Biochemist: The target is a CARD domain-containing protein from Carangaria, possibly just one domain of it: MTEEKLKSVRTQFVSRVSEPVLQKLLDKLLECGVITDDEMDLSGTAKRAAKARVVIDTVRRKGSEASSALISALCEEDQWLSTELNLT

The starting binder is a nanobody: DVQLVESGGGVVQPGGSLRLSCVASGYVSSILVTGWYRQAPGKEREKVAHIYFDGRTSYADSAKGRFTISRDESKNTVYLQMNSLRPEDTAAYYCRAIALPGFPEYWGQGTLVTVSS

Numbering each chain sequentially, without an antibody scheme, where do they meet?

Structural biologist: On a mostly helical patch. Binder L32, V33 and I98 gather around target C32. In CDR2, Y52 rests on target G33, R56 hydrogen-bonds to that glycine's backbone, and F53 covers target V34 and E65. In CDR3, L100 meets target S68 and A69, while P101 spans target K28, C32, A69, S72 and A73. All structures and outcomes here are computed predictions, untested by experiment.

Biochemist: What does L32M+F103L do?

Structural biologist: It comes out ahead in the prediction and becomes the incumbent, the design that further substitutions build on. In CDR1, the longer M32 keeps target C32 and also reaches E65. Neither side chain at binder position 103 makes steady contact, though either substitution could account for the gain.

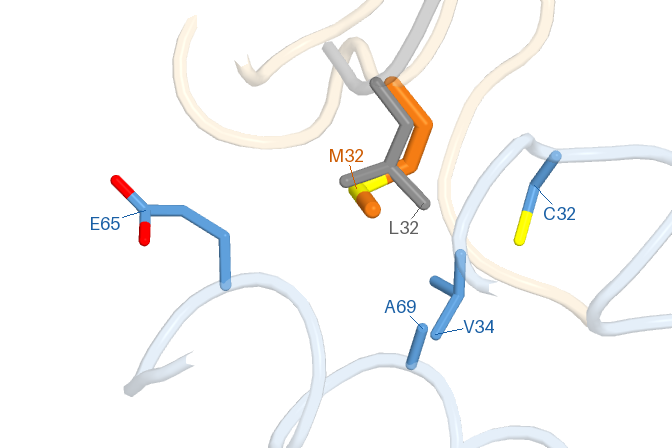
L32M, with the old side chain gray, the new one orange, and target C32, V34, E65 and A69 blue. Here and below, any dashes link polar atoms that lie close in one sampled model; the text counts only contacts that most of the models share.

Biochemist: And M32F+R56G+P101R?

Structural biologist: That falls far behind, with no reliable pose. Glycine cannot supply R56's hydrogen bond, and arginine puts a long, charged chain where proline fits compactly. Those are plausible causes, as is the bulkier F32.

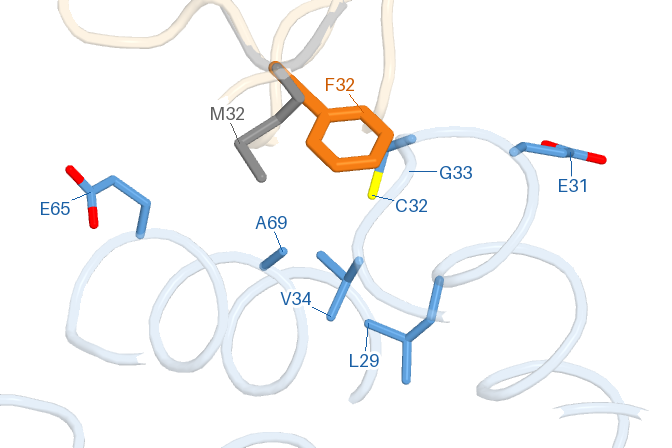
M32F laid onto the earlier pose, near target C32, V34, E65 and A69.

Biochemist: How about V28T+M32L?

Structural biologist: It is inferior by the score. Binder position 28 has no steady contact either way, and leucine retains methionine's contacts with target C32 and E65. Binder P101 loses target K28, but the contacts explain little.

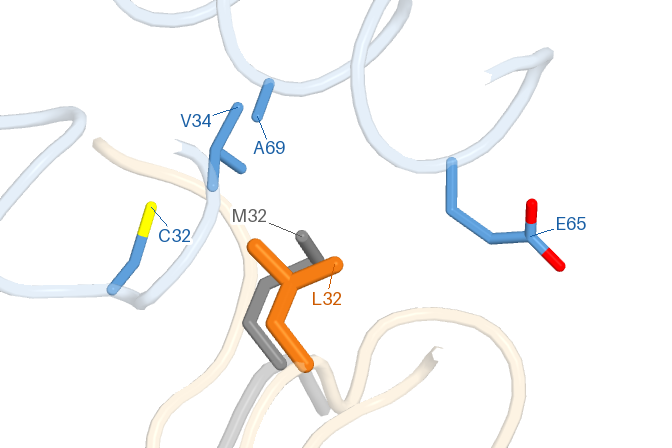
M32L beside target C32, V34, E65 and A69.

Biochemist: How about V28I+M32L+P104R?

Structural biologist: This design is superior by the score and becomes the incumbent. Neither I28 nor R104 steadily touches the target, and L32 keeps the same partners, but the interface shifts. Binder R96 gains a salt bridge to target E31, I98 packs against that glutamate, and Y52 reaches target C32. Meanwhile L100 loses target A69, and P101 loses target K28 and C32. In this model, binder L103 lies across target A69, S72 and A73. Replacing P104 may let CDR3 resettle, though no substitution is isolated.

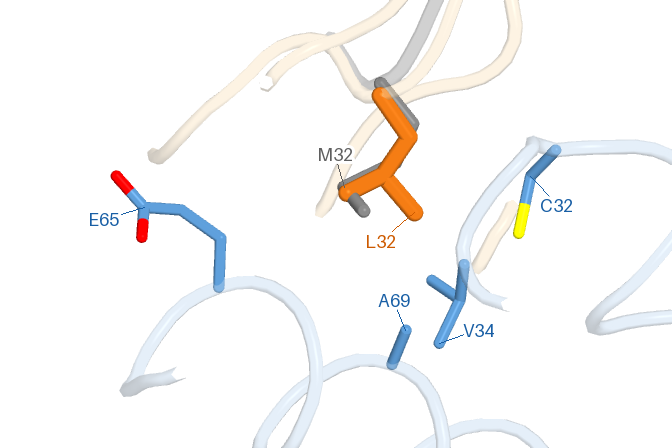
M32L among target C32, V34, E65 and A69.

Biochemist: What happens with F53Y+G102P?

Structural biologist: It comes out behind. Tyrosine keeps target V34 and E65, while proline only grazes target S72. Binder L103 gains a backbone hydrogen bond to that serine but leaves target A69 and A73. A stiffer loop may be giving up useful nonpolar packing.

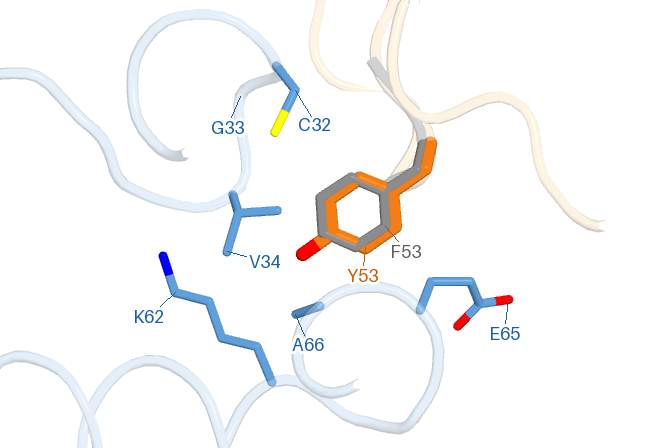
F53Y near target V34, K62, E65 and A66.

Biochemist: And Y52F+S58D+L103F?

Structural biologist: By the score, it is inferior. Binder F52 still meets target C32 and G33, and D58 has no steady partner. The larger F103 adds target K28 and C32, while binder I98 loses that cysteine, so the ring may be competing with a neighbor.

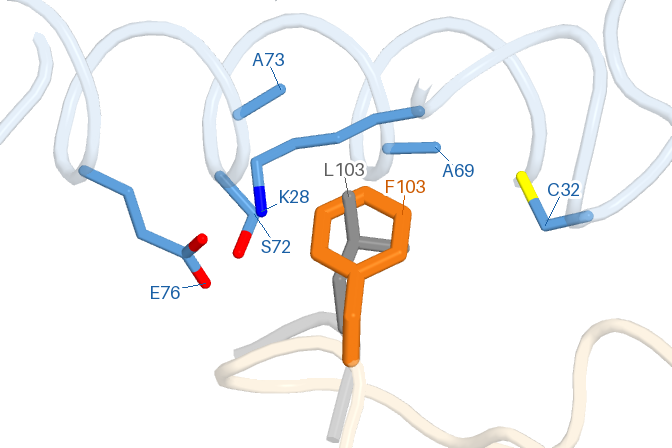
L103F beside target K28, C32, A69, S72 and A73.

Biochemist: Where does S30Y+F53I+G102S land?

Structural biologist: Far behind the incumbent. Binder Y30 settles against target E65, but I53 loses target V34 and hardly reaches the glutamate, while S102 stays peripheral. Binder L32 and I98 also shed contacts. Branched isoleucine probably cannot cover what a flat ring does.

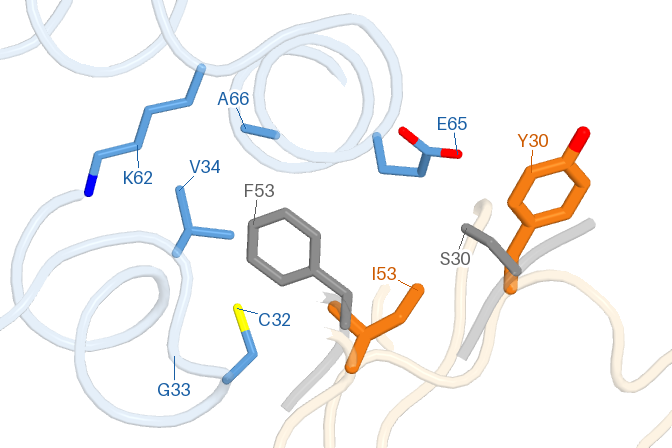
F53I+S30Y near target V34, K62, E65 and A66.

Biochemist: What about S30A+L100I?

Structural biologist: The prediction puts it behind. Binder position 30 only brushes target E65 either way, while I100 trades target S68 for E65 and A69. Branching nearer the backbone may fit less well, but the contacts give no clear cause.

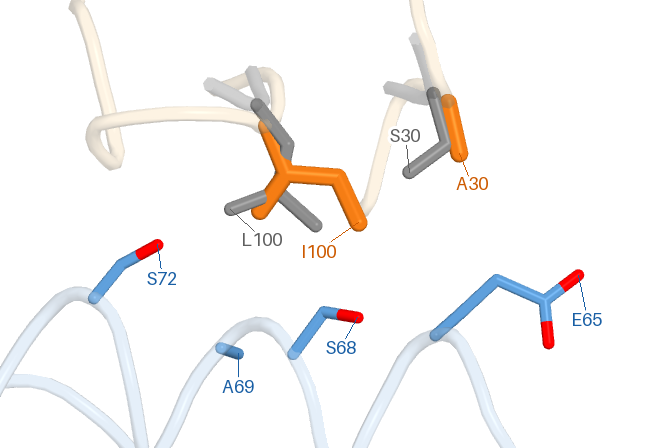
L100I+S30A with target E65, S68, A69 and S72.

Biochemist: And F53M+L100M+G102K?

Structural biologist: It is far inferior by the score. Binder M100 adds target A69, but M53 loses target V34 and L32 loses target E65. K102 merely grazes target E76, forming no salt bridge. Again, the missing ring is a reasonable suspect.

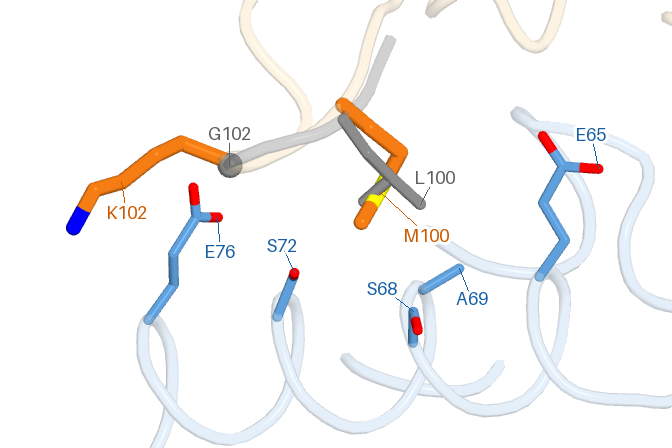
L100M+G102K near target S68, A69, S72 and E76.

Biochemist: How does F53W+I98V+L103W fare?

Structural biologist: It comes out far behind. Binder W53 adds target A66, and W103 gains target K28 and C32 while losing S72. The shorter V98 loses isoleucine's hold on target E31 and C32. Extra bulk apparently does not make up for that central packing, and may disturb it.

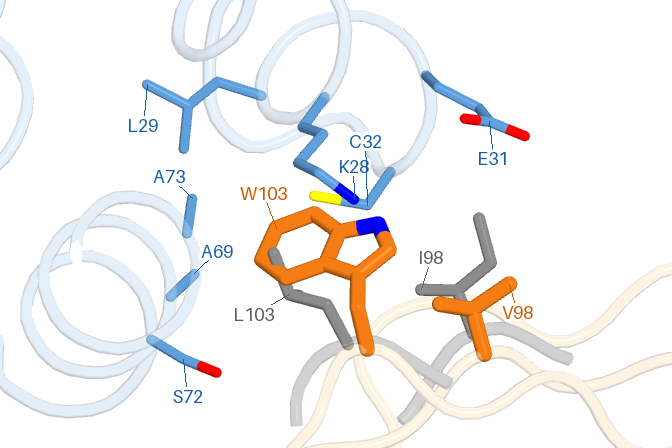
L103W+I98V with target K28, E31, C32, A69 and A73.

Biochemist: What about S30Y+V33M?

Structural biologist: It comes out about level, so the incumbent stays. Binder M33 meets target C32 as valine does. Y30 gains target E65 while L32 loses it, perhaps an even exchange. New contacts elsewhere, including binder R56 against target T36, bring no clear advantage.

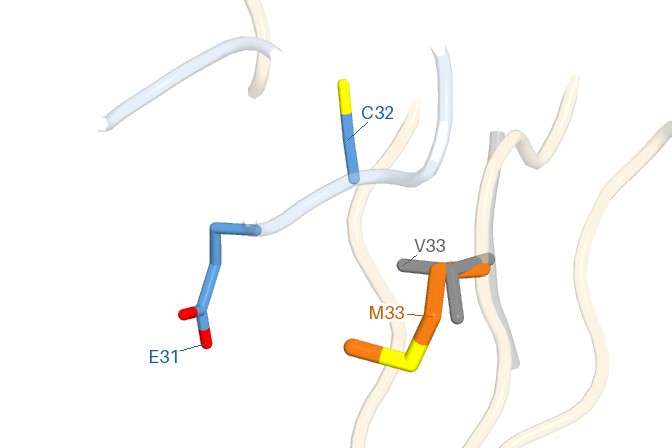
V33M beside target E31 and C32.

Biochemist: And L32E+R56E?

Structural biologist: That is far inferior by the score, with no dependable pose. Binder L32 normally lies against target C32 and E65, where a carboxylate would probably be repelled. Glutamate's side chain also cannot donate R56's hydrogen bond to target G33.

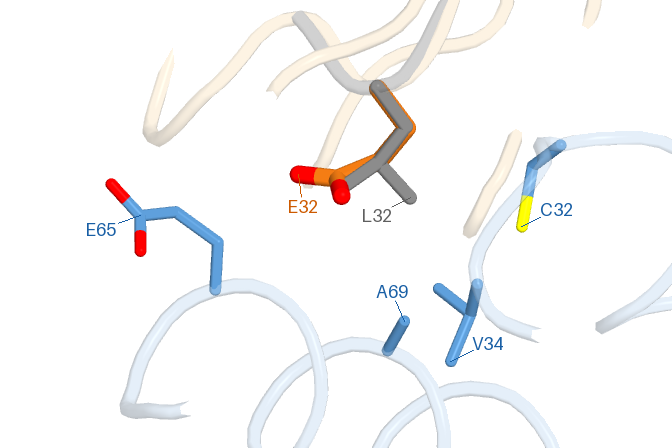
L32E laid onto the earlier pose, near target C32, V34, E65 and A69.

Biochemist: What comes of Y52N+F53G+L100Y?

Structural biologist: The prediction places it far behind and cannot position it confidently. CDR2 loses both rings covering target C32 through V34, likely a heavy cost. Tyrosine might also crowd target S68, but the effects cannot be separated.

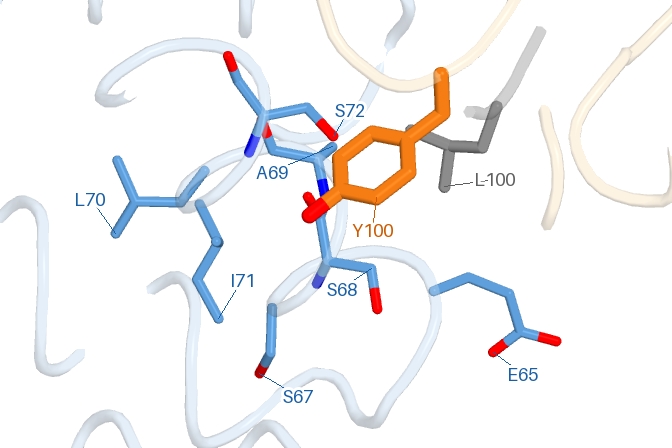
L100Y laid onto the earlier pose, near target E65, S68, A69 and S72.

Biochemist: And R56L+R96K?

Structural biologist: It lands far behind, its placement uncertain. Leucine's side chain cannot hydrogen-bond to target G33. Lysine keeps the positive charge but lacks arginine's flat, forked tip, so it may pair less well with target E31.

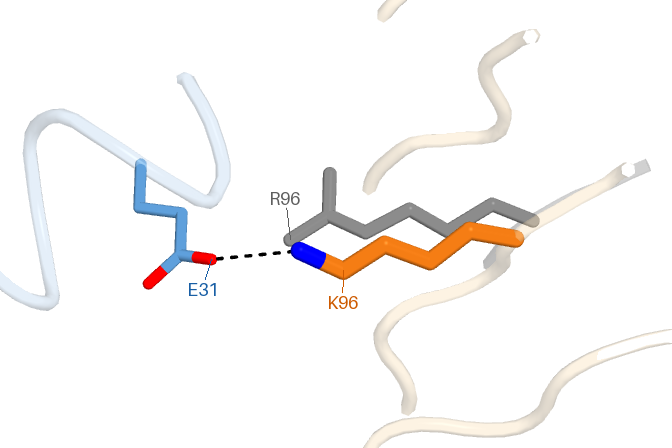
R96K with target E31.

Biochemist: How about L32M+F53H+R56H?

Structural biologist: By the score it is far inferior, and no trustworthy pose emerges. M32 appears in an earlier incumbent, so suspicion falls on the histidines. One is more polar than the ring against target V34, and the other may be too short to reach target G33.

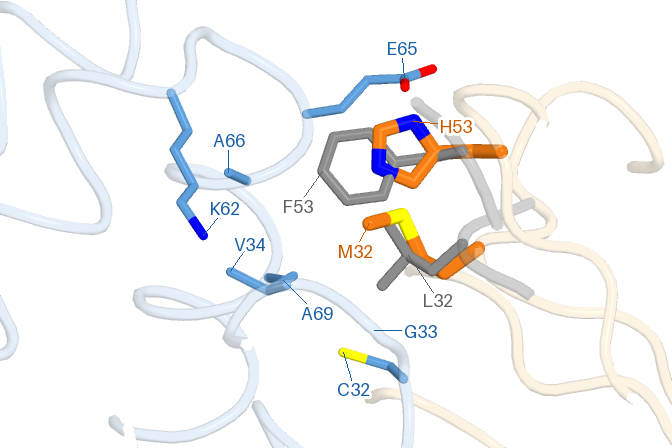
L32M+F53H near target C32, G33, V34 and E65.

Biochemist: What does V33S+L100G+L103F give?

Structural biologist: A design far behind the incumbent, without a settled pose. Serine and glycine strip away nonpolar bulk that lies against target C32 and S68. F103 permits a pose in other designs, making those losses the likelier cause.

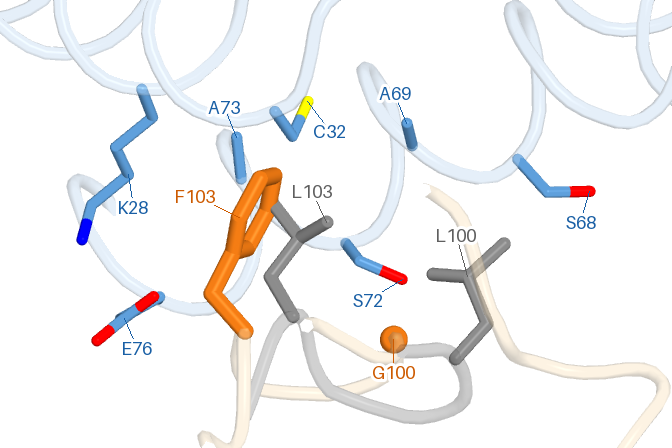
L103F+L100G near target C32, S68, A69, S72 and A73.

Biochemist: And L32I+F53I+L103V?

Structural biologist: It is far inferior by the score, with no reliable arrangement. All three positions stay hydrophobic but now branch next to the backbone. Shape and reach therefore seem to matter around target C32, V34 and A69.

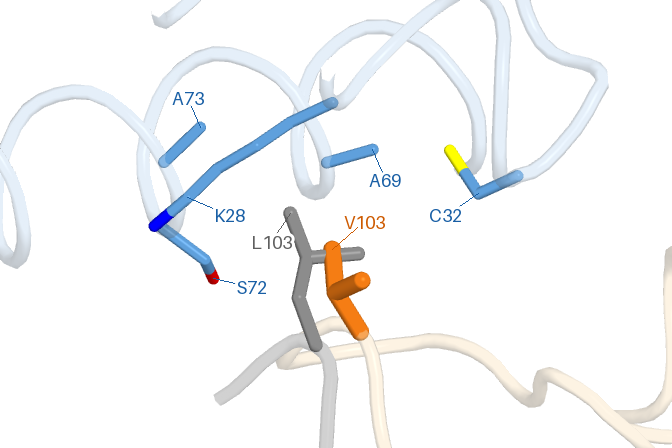
L103V beside target C32, A69, S72 and A73.

Biochemist: Which design is best overall?

Structural biologist: The one differing from the start by V28I+F103L+P104R, with L32 restored. It comes out far ahead of the start in the prediction, and its modelled interface is moderately confident: DVQLVESGGGVVQPGGSLRLSCVASGYISSILVTGWYRQAPGKEREKVAHIYFDGRTSYADSAKGRFTISRDESKNTVYLQMNSLRPEDTAAYYCRAIALPGLREYWGQGTLVTVSS

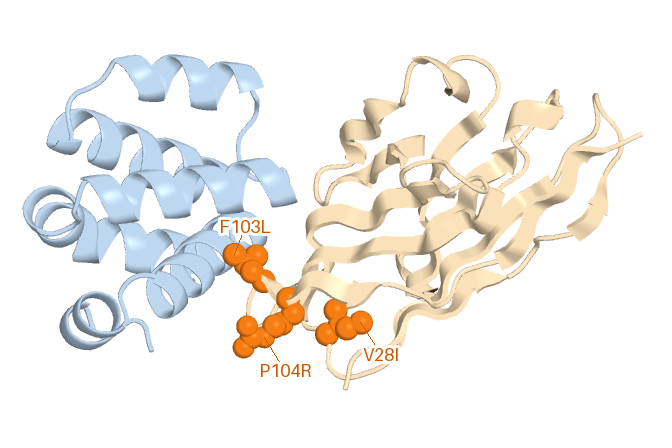
The final complex, with the target pale blue, the binder pale orange, and side chains differing from the start as orange spheres.

Biochemist: So what does this target want from a binder?

Structural biologist: The predictions favor a largely nonpolar collar around target C32, made by binder L32, V33, Y52 and I98, with methionine tolerated at 32 or 33. They favor phenylalanine at 53 against target V34 and E65, and leucines at 100 and 103 along the target helix from S68 to A73. Binder arginines supply the polar anchors, R56 to the backbone of target G33 and R96 to target E31. Binder I28 and R104 may help indirectly.

Since the substitutions come in groups, the cautions are inferences: avoid replacing those anchors, removing the CDR2 rings, putting an acid beside target E65, or shrinking the nonpolar side chains. Larger rings can touch more of the target without improving predicted binding.